The surface of cobalt-precorrin-6x reductase addressed here posed a mixed chemical problem. Glycine-rich loops offered exposed backbone, hydroxyl groups and nearby lysines, all of which give up water when covered, while the flanking patches offered nonpolar leucine, valine and proline. A 78-residue minibinder had to complement both kinds of surface. Binding was never measured: every structure and outcome below came from computational prediction.

Target sequence: MMEASLTEDVPYIRYEREEIPEQGQFLKVVKSIEDAIKLLEDNQDQVYLSTGSKTAPDFASVLGVERLHVRVLPTTNVLEKLTDAGFQANQIDALQGPFTTALNMELFKRSGAQVVITKASGTQGGVQEKIAACEQLGILCIVVERPQLNYPVVCSDVHSLLER

Starting binder sequence: SDFKLYYDDDMDPEDMADMAGLKSPKQRRLFKQFIAMLEQNEDIWEGNRDKMNEALNDFIEYIKENEDEFDEEDSSLQ

Modelled complex:
Amino acid sequence: MMEASLTEDVPYIRYEREEIPEQGQFLKVVKSIEDAIKLLEDNQDQVYLSTGSKTAPDFASVLGVERLHVRVLPTTNVLEKLTDAGFQANQIDALQGPFTTALNMELFKRSGAQVVITKASGTQGGVQEKIAACEQLGILCIVVERPQLNYPVVCSDVHSLLER
Amino acid sequence: SDFKLYYDDDMDPEDMADMAGLKSPKQRRLFKQFIAMLEQNEDIWEGNRDKMNEALNDFIEYIKENEDEFDEEDSSLQ
Repeated sequence: MMEASLTEDVPYIRYEREEIPEQGQFLKVVKSIEDAIKLLEDNQDQVYLSTGSKTAPDFASVLGVERLHVRVLPTTNVLEKLTDAGFQANQIDALQGPFTTALNMELFKRSGAQVVITKASGTQGGVQEKIAACEQLGILCIVVERPQLNYPVVCSDVHSLLER
Repeated sequence: SDFKLYYDDDMDPEDMADMAGLKSPKQRRLFKQFIAMLEQNEDIWEGNRDKMNEALNDFIEYIKENEDEFDEEDSSLQ
């Protein structure tokens, strides 16, 4: 019975649309990485990046790498990319999830973060735990909206592979 | 497989592919398409993060078990 209720009502999507209010000075939603960077150019806040390894060099090139701390997957290629962009070991959390609210809080606190940048997710991507962590710590969470997905749907290809 | 990925949508699919050990360009392309499909269909997974991660890891295992077939399909048979 609980699953039928969850199926008819996708609470996380509703909560994200209704539960990300302007009330918490600790939450802002922006449309792009560029917009997030603009908010940070006017201050010297310590920034925790949870936007992936691809965008971290962009933040570093505009804001200066010294104010950044980044969370990425622990791969050789990622660490080389970050090192080439000027990140040092004490600026990198190289680990994978799951990231509970409590774990996010400890990571953000250890980094000295005054603002966290993350990407919007659906119900399964972990954004709610990051928002909750920031609210509890009293630091700003900037959520970058996902671009509209333009990838083709390839259900027949995946269906074929999964059935093999 | 002992290795398991946990999906987090602020991680890059290329980095996930690296971590999974996917080396073939075709395997990496299929993996990125699979990630995009998961992201487009999040409402199907409805609060079942474990089921989504199980599907992700099953797909990775399938691709890794068939690595040579994908490479040969790209170059020798077609």

In the starting model, an acidic binder loop, D8 to D12, lay among target S50, G52, K119 and K130. The binder's first helix covered target L73 to V78, and its second and third helices reached the target helix bearing V158, L161 and L162. At each step, a script made changes to the reference, meaning the best design so far, and the variant was compared with it.

## Step 1: Positions 5 and 70

Two loop changes came together, L to E at position 5 and F to L at position 70. Binder L5 had only grazed target Q96, whereas F70 rested against target L161. The pair was predicted to be deleterious, and the starting design remained the reference.

The variant could not be placed reliably on the target, so its contacts were unknown. Either a smaller partner for target L161 or extra negative charge near the acidic loop could have been responsible.

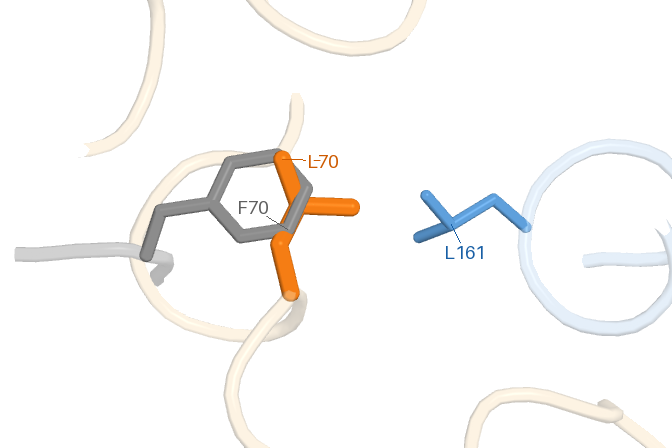
F to L at position 70, overlaid on the reference pose near target L161, with the old side chain gray, the new one orange and target residues blue. Only one of the repeated predictions is pictured each time, with dashes for its possible hydrogen bonds; some don't hold up in repeat predictions, and the text doesn't count them.

## Step 2: Positions 10 and 33

This step combined D to K at position 10 with Q to R at position 33. Binder D10 had hydrogen-bonded to target S50, T118 and the G52 backbone, and formed a salt bridge with K130. Binder Q33, in the second helix, touched target V154. The variant was predicted to impair binding severely and was discarded.

No dependable pose emerged. Charge reversal at position 10 was the likelier cause, since it would set a lysine against target K130.

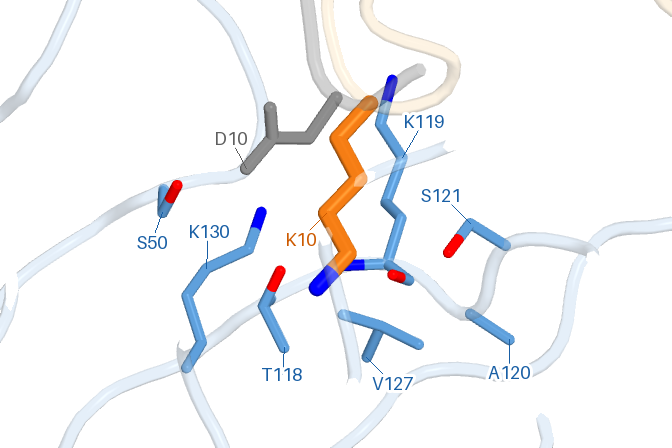
D to K at position 10, overlaid on the reference pose among target S50, T118, K119 and K130.

## Step 3: Position 15

The only change was D to Y at position 15, in the first helix. The aspartate had hydrogen-bonded to target S53 and lain against L73 and V78. Tyrosine was predicted to be strongly deleterious, so the reference stood.

The binding arrangement became uncertain. A bulky ring probably could not fit this site while preserving the bond made by the short carboxylate.

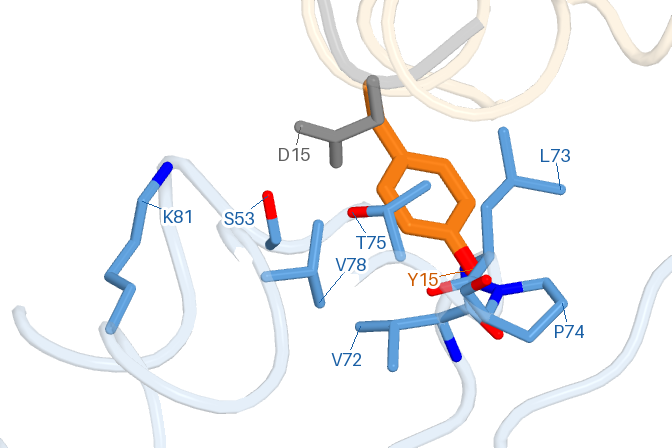
D to Y at position 15, overlaid on the reference pose beside target S53, L73 and V78.

## Step 4: Positions 19 and 55

Next came M to F at position 19 and A to D at position 55. Binder M19, in the first helix, had covered target L73, P74 and T75, while A55, in the third, had no persistent contact. Together the changes were predicted to improve binding, and the variant became the reference.

Binder F19 kept the methionine's partners and added target Q96, and binder D55 met target L162. Elsewhere, binder D10 gained a salt bridge to target R71. A broad, rigid ring plausibly covered its patch better than a flexible chain, but neither change was tested alone.

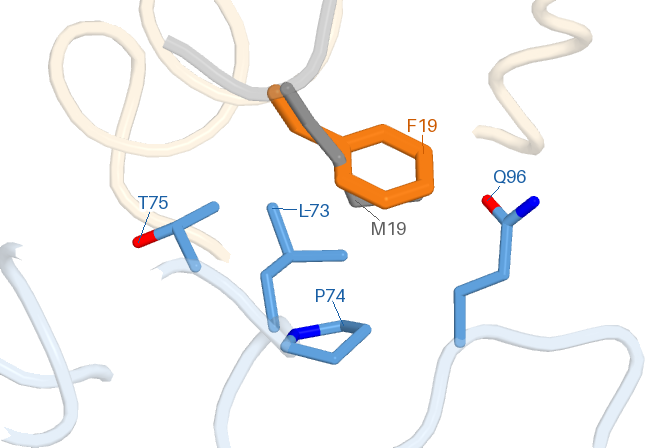
M to F at position 19, with target L73, P74, T75 and Q96.

## Step 5: Position 33

The change from Q to R at position 33 returned by itself. In the current reference, the glutamine only brushed target V153. The effect was predicted to be neutral, and arginine was not adopted.

The new side chain made the same marginal contact. Although the background now differed, this tolerance pointed to the lysine at position 10 as the main liability in step 2.

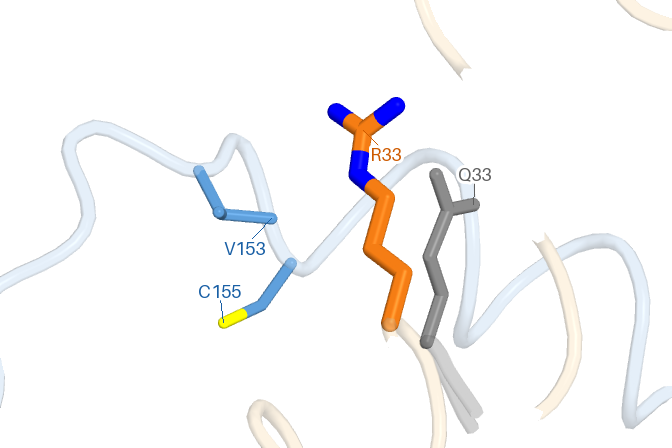
Q to R at position 33, with target V153 and C155.

## Step 6: Positions 12 and 34

Here D to Y at position 12 accompanied F to L at position 34. Binder D12 had hydrogen-bonded to the backbone of target S53 and K54 and to the S53 hydroxyl, and paired with K119. Binder F34, in the second helix, lay across target V158 and L162. The combination was predicted to impair binding and was dropped.

Tyrosine retained only contact with target K54, and leucine only with V158. A carboxylate suits the free backbone NH groups at the start of a helix, where target S53 and K54 sat, so its removal probably mattered, as may the reduced nonpolar coverage.

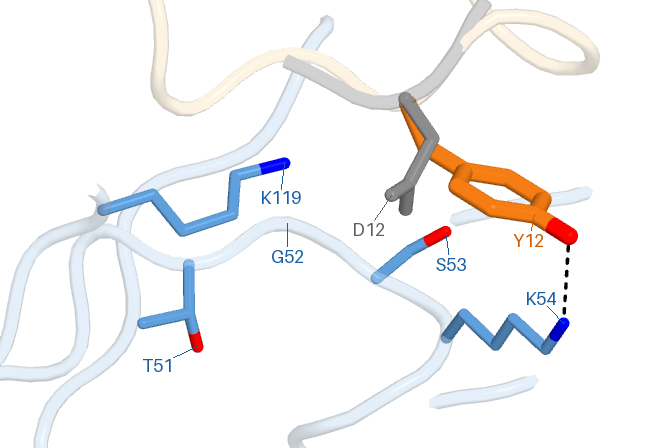
D to Y at position 12, with target G52, S53, K54 and K119.

## Step 7: Position 42

In the second helix, E to L at position 42 replaced a residue that had touched target G122 and hydrogen-bonded to T123 and Q124. The change was predicted to be neutral, leaving the reference in place.

Leucine lost those bonds and settled against target S121 and Q124. Nonpolar contact may have compensated, or the bonds may have offered little advantage over bonds to water.

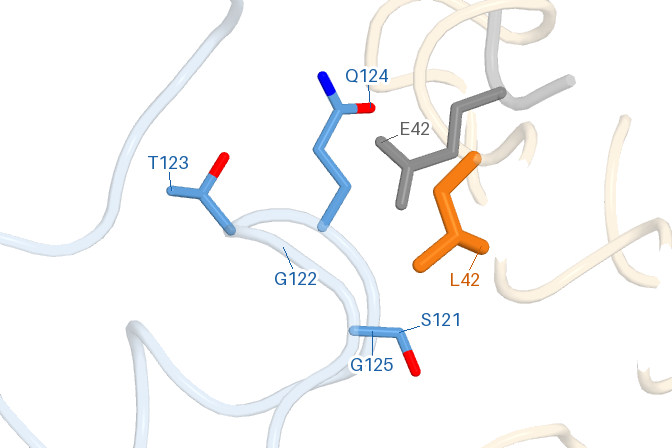
E to L at position 42, with the target loop from S121 to G125.

## Step 8: Positions 15 and 19

The first helix received D to W at position 15 and F to L at position 19. Binder D15 had engaged target S53 and V78, and binder F19 had covered target L73 to T75 and Q96. The predicted effect was strongly deleterious, and neither change was kept.

No trustworthy placement was found. The resemblance to step 3 suggested that position 15 could not accept a large aromatic group, though losing the ring at position 19 may have contributed.

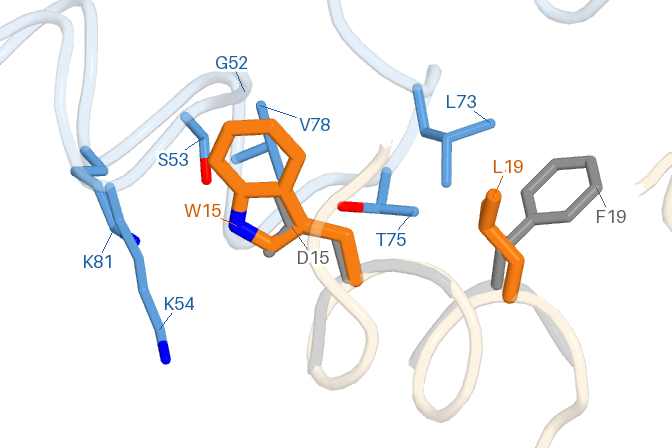
D to W at position 15 and F to L at position 19, overlaid on the reference pose near target S53, L73, T75 and V78.

## Step 9: Position 9

Within the acidic loop, the change was D to A at position 9. The aspartate had contacted target S121, hydrogen-bonded to the backbone of G125 and V127, and formed a salt bridge with K130. Alanine was predicted to be beneficial and entered the reference.

Binder A9 kept the backbone bond to target G125 and added one to R146. Its neighbor D10 lost the bridge to target R71 but gained hydrogen bonds to T118 and K119. Binder D8, D9 and D10 had all crowded around target K130, so removing a charge may have eased repulsion and let D10 seat better. A salt bridge need not repay the cost of burying its charges.

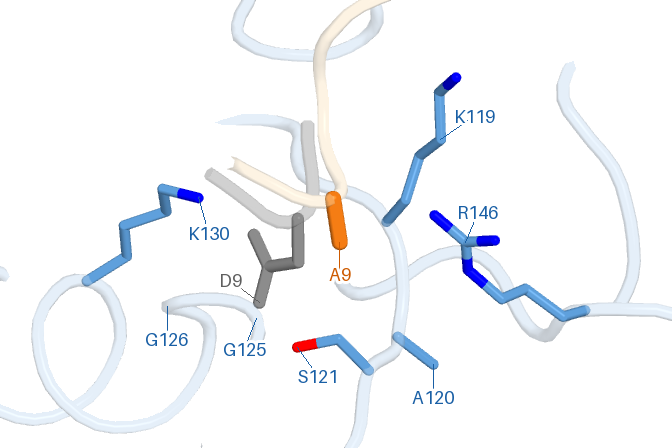
D to A at position 9, with target S121, G125, K130 and R146.

## Step 10: Positions 41 and 44

The second helix took N to Q at position 41 and I to D at position 44. Binder N41 had lacked a stable partner, and I44 only skimmed target H159. The pair was predicted to be neutral and was not retained.

Neither new residue engaged the target consistently. Nearby contacts were exchanged, with binder E42 gaining a salt bridge to target R146 and losing a bond to the T123 backbone, apparently without net benefit.

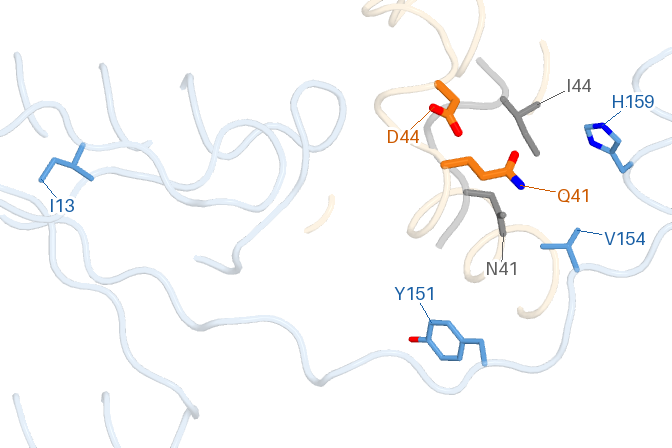
N to Q at position 41 and I to D at position 44, with target Y151, V154 and H159.

## Step 11: Positions 7 and 58

This variant carried Y to T at position 7 and D to N at position 58. Binder Y7, in the loop, had leaned on target G125, while D58, in the third helix, scarcely reached target R164. Binding was predicted to be impaired, and the reference was unchanged.

Threonine touched target Q124 instead, and asparagine found no lasting partner. Binder D8, A9 and D10 lost packing against target F99, G125 and T118, respectively. The tyrosine may have braced the loop, although its effect was not isolated.

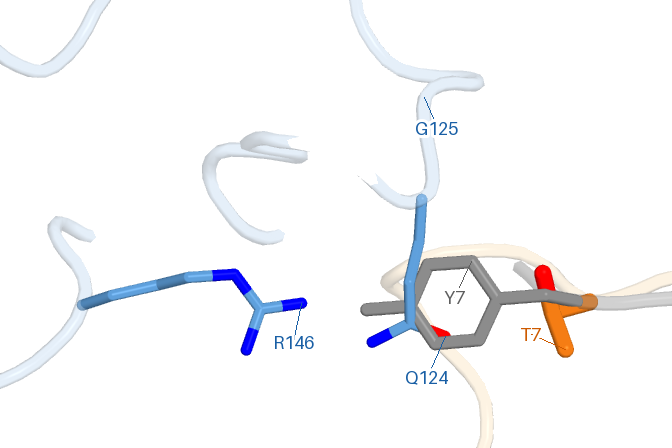
Y to T at position 7, with target Q124, G125 and R146.

## Step 12: Positions 12 and 62

The changes were D to Q at position 12 and Y to D at position 62. Binder D12 had bonded to target S53, K54 and K119, and Y62, in the third helix, had rested on target L161 and R164. They were predicted to be highly deleterious and were set aside.

Glutamine stayed against target G52 and K54 without the hydrogen bonds or salt bridge, and binder D62 kept only a glancing contact with target R164. As in step 6, the polar network and a distant aromatic contact vanished together, so the cost could not be apportioned.

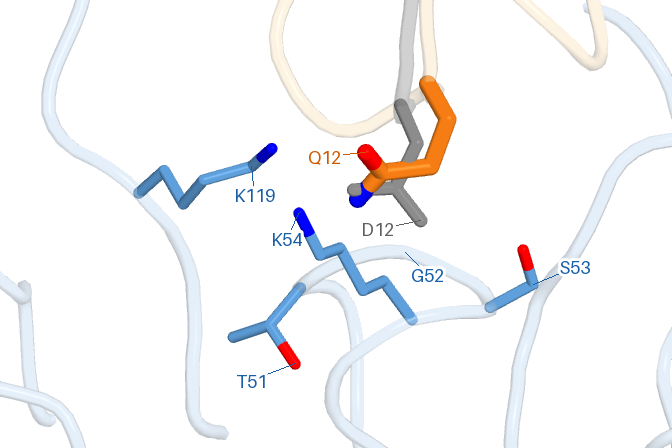
D to Q at position 12, with target G52, S53, K54 and K119.

## Step 13: Positions 6 and 19

This step joined Y to K at position 6 with F to W at position 19. Binder Y6, in the loop, had lain along target Q96, G97 and P98, and F19 against target P74, T75 and Q96. The result was predicted to be deleterious, and the reference held.

Lysine kept the backbone bond to target Q96 but lost contact with G97, while tryptophan reached no new partner. Binder D8 also lost its salt bridge to target K130. Either the missing flat ring or the larger one may have disturbed the loop.

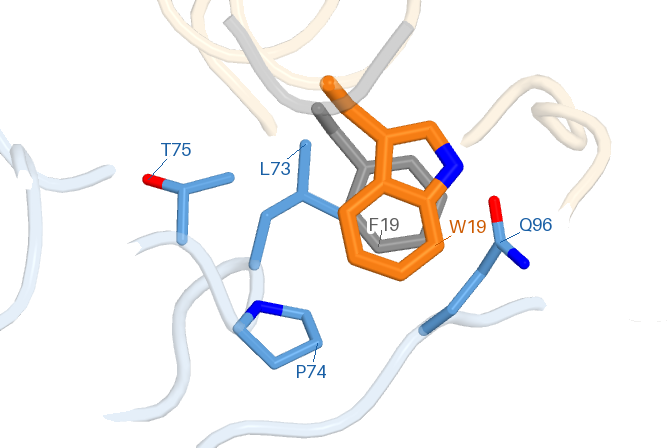
F to W at position 19, with target L73, P74, T75 and Q96.

## Step 14: Positions 9 and 49

Next were A to L at position 9 and R to Y at position 49. Binder A9 had bonded through its backbone to target G125 and R146. Binder R49, in the third helix, had bonded to the target T123 backbone, touched Q124 and paired with E129. The variant was predicted to impair binding greatly and was rejected.

The binder shifted on the target. Leucine contacted target S121 and R146 without the backbone bonds, and tyrosine kept only Q124. Crowding at position 9 and loss of the arginine's polar contacts were both plausible causes.

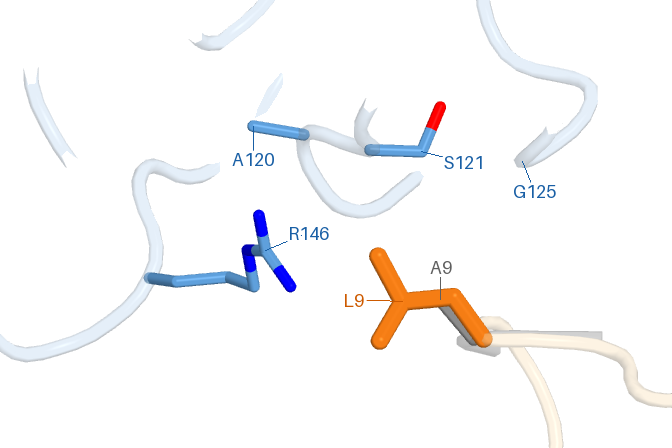
A to L at position 9, with target S121, G125 and R146.

## Step 15: Positions 9 and 45

A to G at position 9 was paired with W to Y at position 45. Binder A9 had nestled against target G125, while W45, in the second helix, lightly touched target Q124 and L162. The predicted effect was neutral, so the reference kept both residues.

Glycine preserved the backbone bonds to target G125 and R146, and tyrosine stayed peripheral. This suggested that position 9 worked mainly through its backbone, provided its side chain was small.

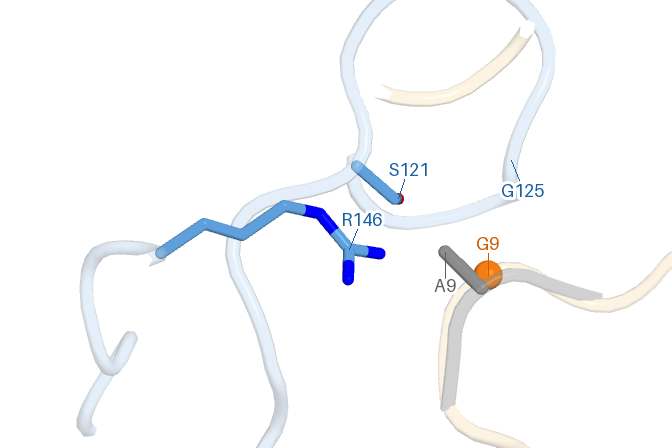
A to G at position 9, with target S121, G125 and R146.

## Step 16: Positions 11 and 58

This step combined M to D at position 11 with D to R at position 58. Binder M11, in the loop, had contacted target V72, L73 and F99, whereas D58 only grazed target R164. The pair was predicted to improve binding and was carried forward.

Binder R58 lay against target L162 and hydrogen-bonded to its backbone, and binder F59 also gained contact with L162. Arginine may have suited the exposed carbonyls near the end of that target helix. Binder D11 retained only target L73, which did not explain a gain, and the individual contributions remained unknown.

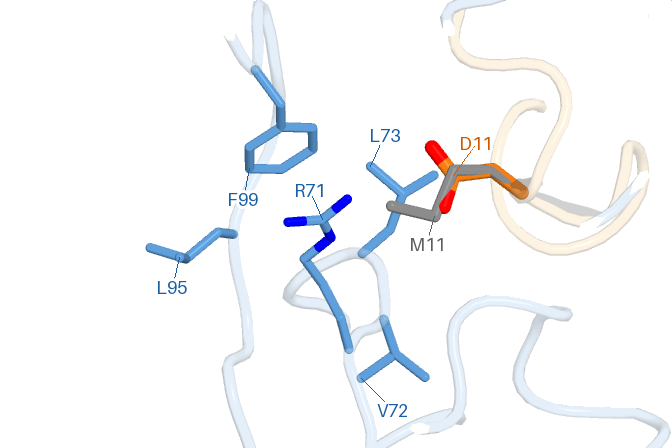
M to D at position 11, with target R71, V72, L73 and F99.

## The resulting design

The variant from step 16 was the best overall and was predicted to bind far better than the start. It carried D to A at position 9, M to D at position 11, M to F at position 19, A to D at position 55 and D to R at position 58.

Final binder sequence: SDFKLYYDADDDPEDMADFAGLKSPKQRRLFKQFIAMLEQNEDIWEGNRDKMNEDLNRFIEYIKENEDEFDEEDSSLQ

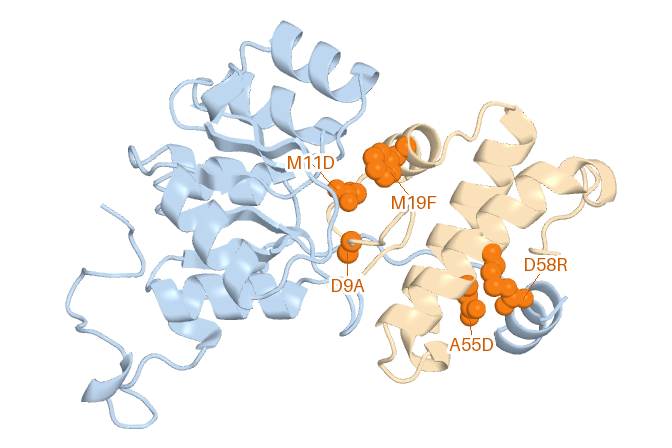
The final complex, with the target pale blue, the binder pale orange and side chains that differ from the start as orange spheres.

The predictions favored short acidic side chains at the polar center: binder D10 against target S50, T118 and K130, binder D12 against target S53, K54 and K119, and binder D15 against target S53. Beside them, position 9 favored a small, uncharged residue whose backbone could reach target G125.

Around that center, the favored designs kept aromatic rings at binder positions 6, 7 and 19, facing target loops, and at 34, 62 and 70, toward the target's V158 to L162 helix. Arginine suited position 49, opposite target E129, and position 58, by the target L162 backbone. These outer preferences were less certain because they rested on paired changes, while positions 33, 41, 42, 44 and 45 tolerated the replacements tried. The predictions argued most strongly against positive charge at position 10, bulky rings at position 15 and, with the same caution about paired changes, a large residue at position 9 or loss of the carboxylate at position 12.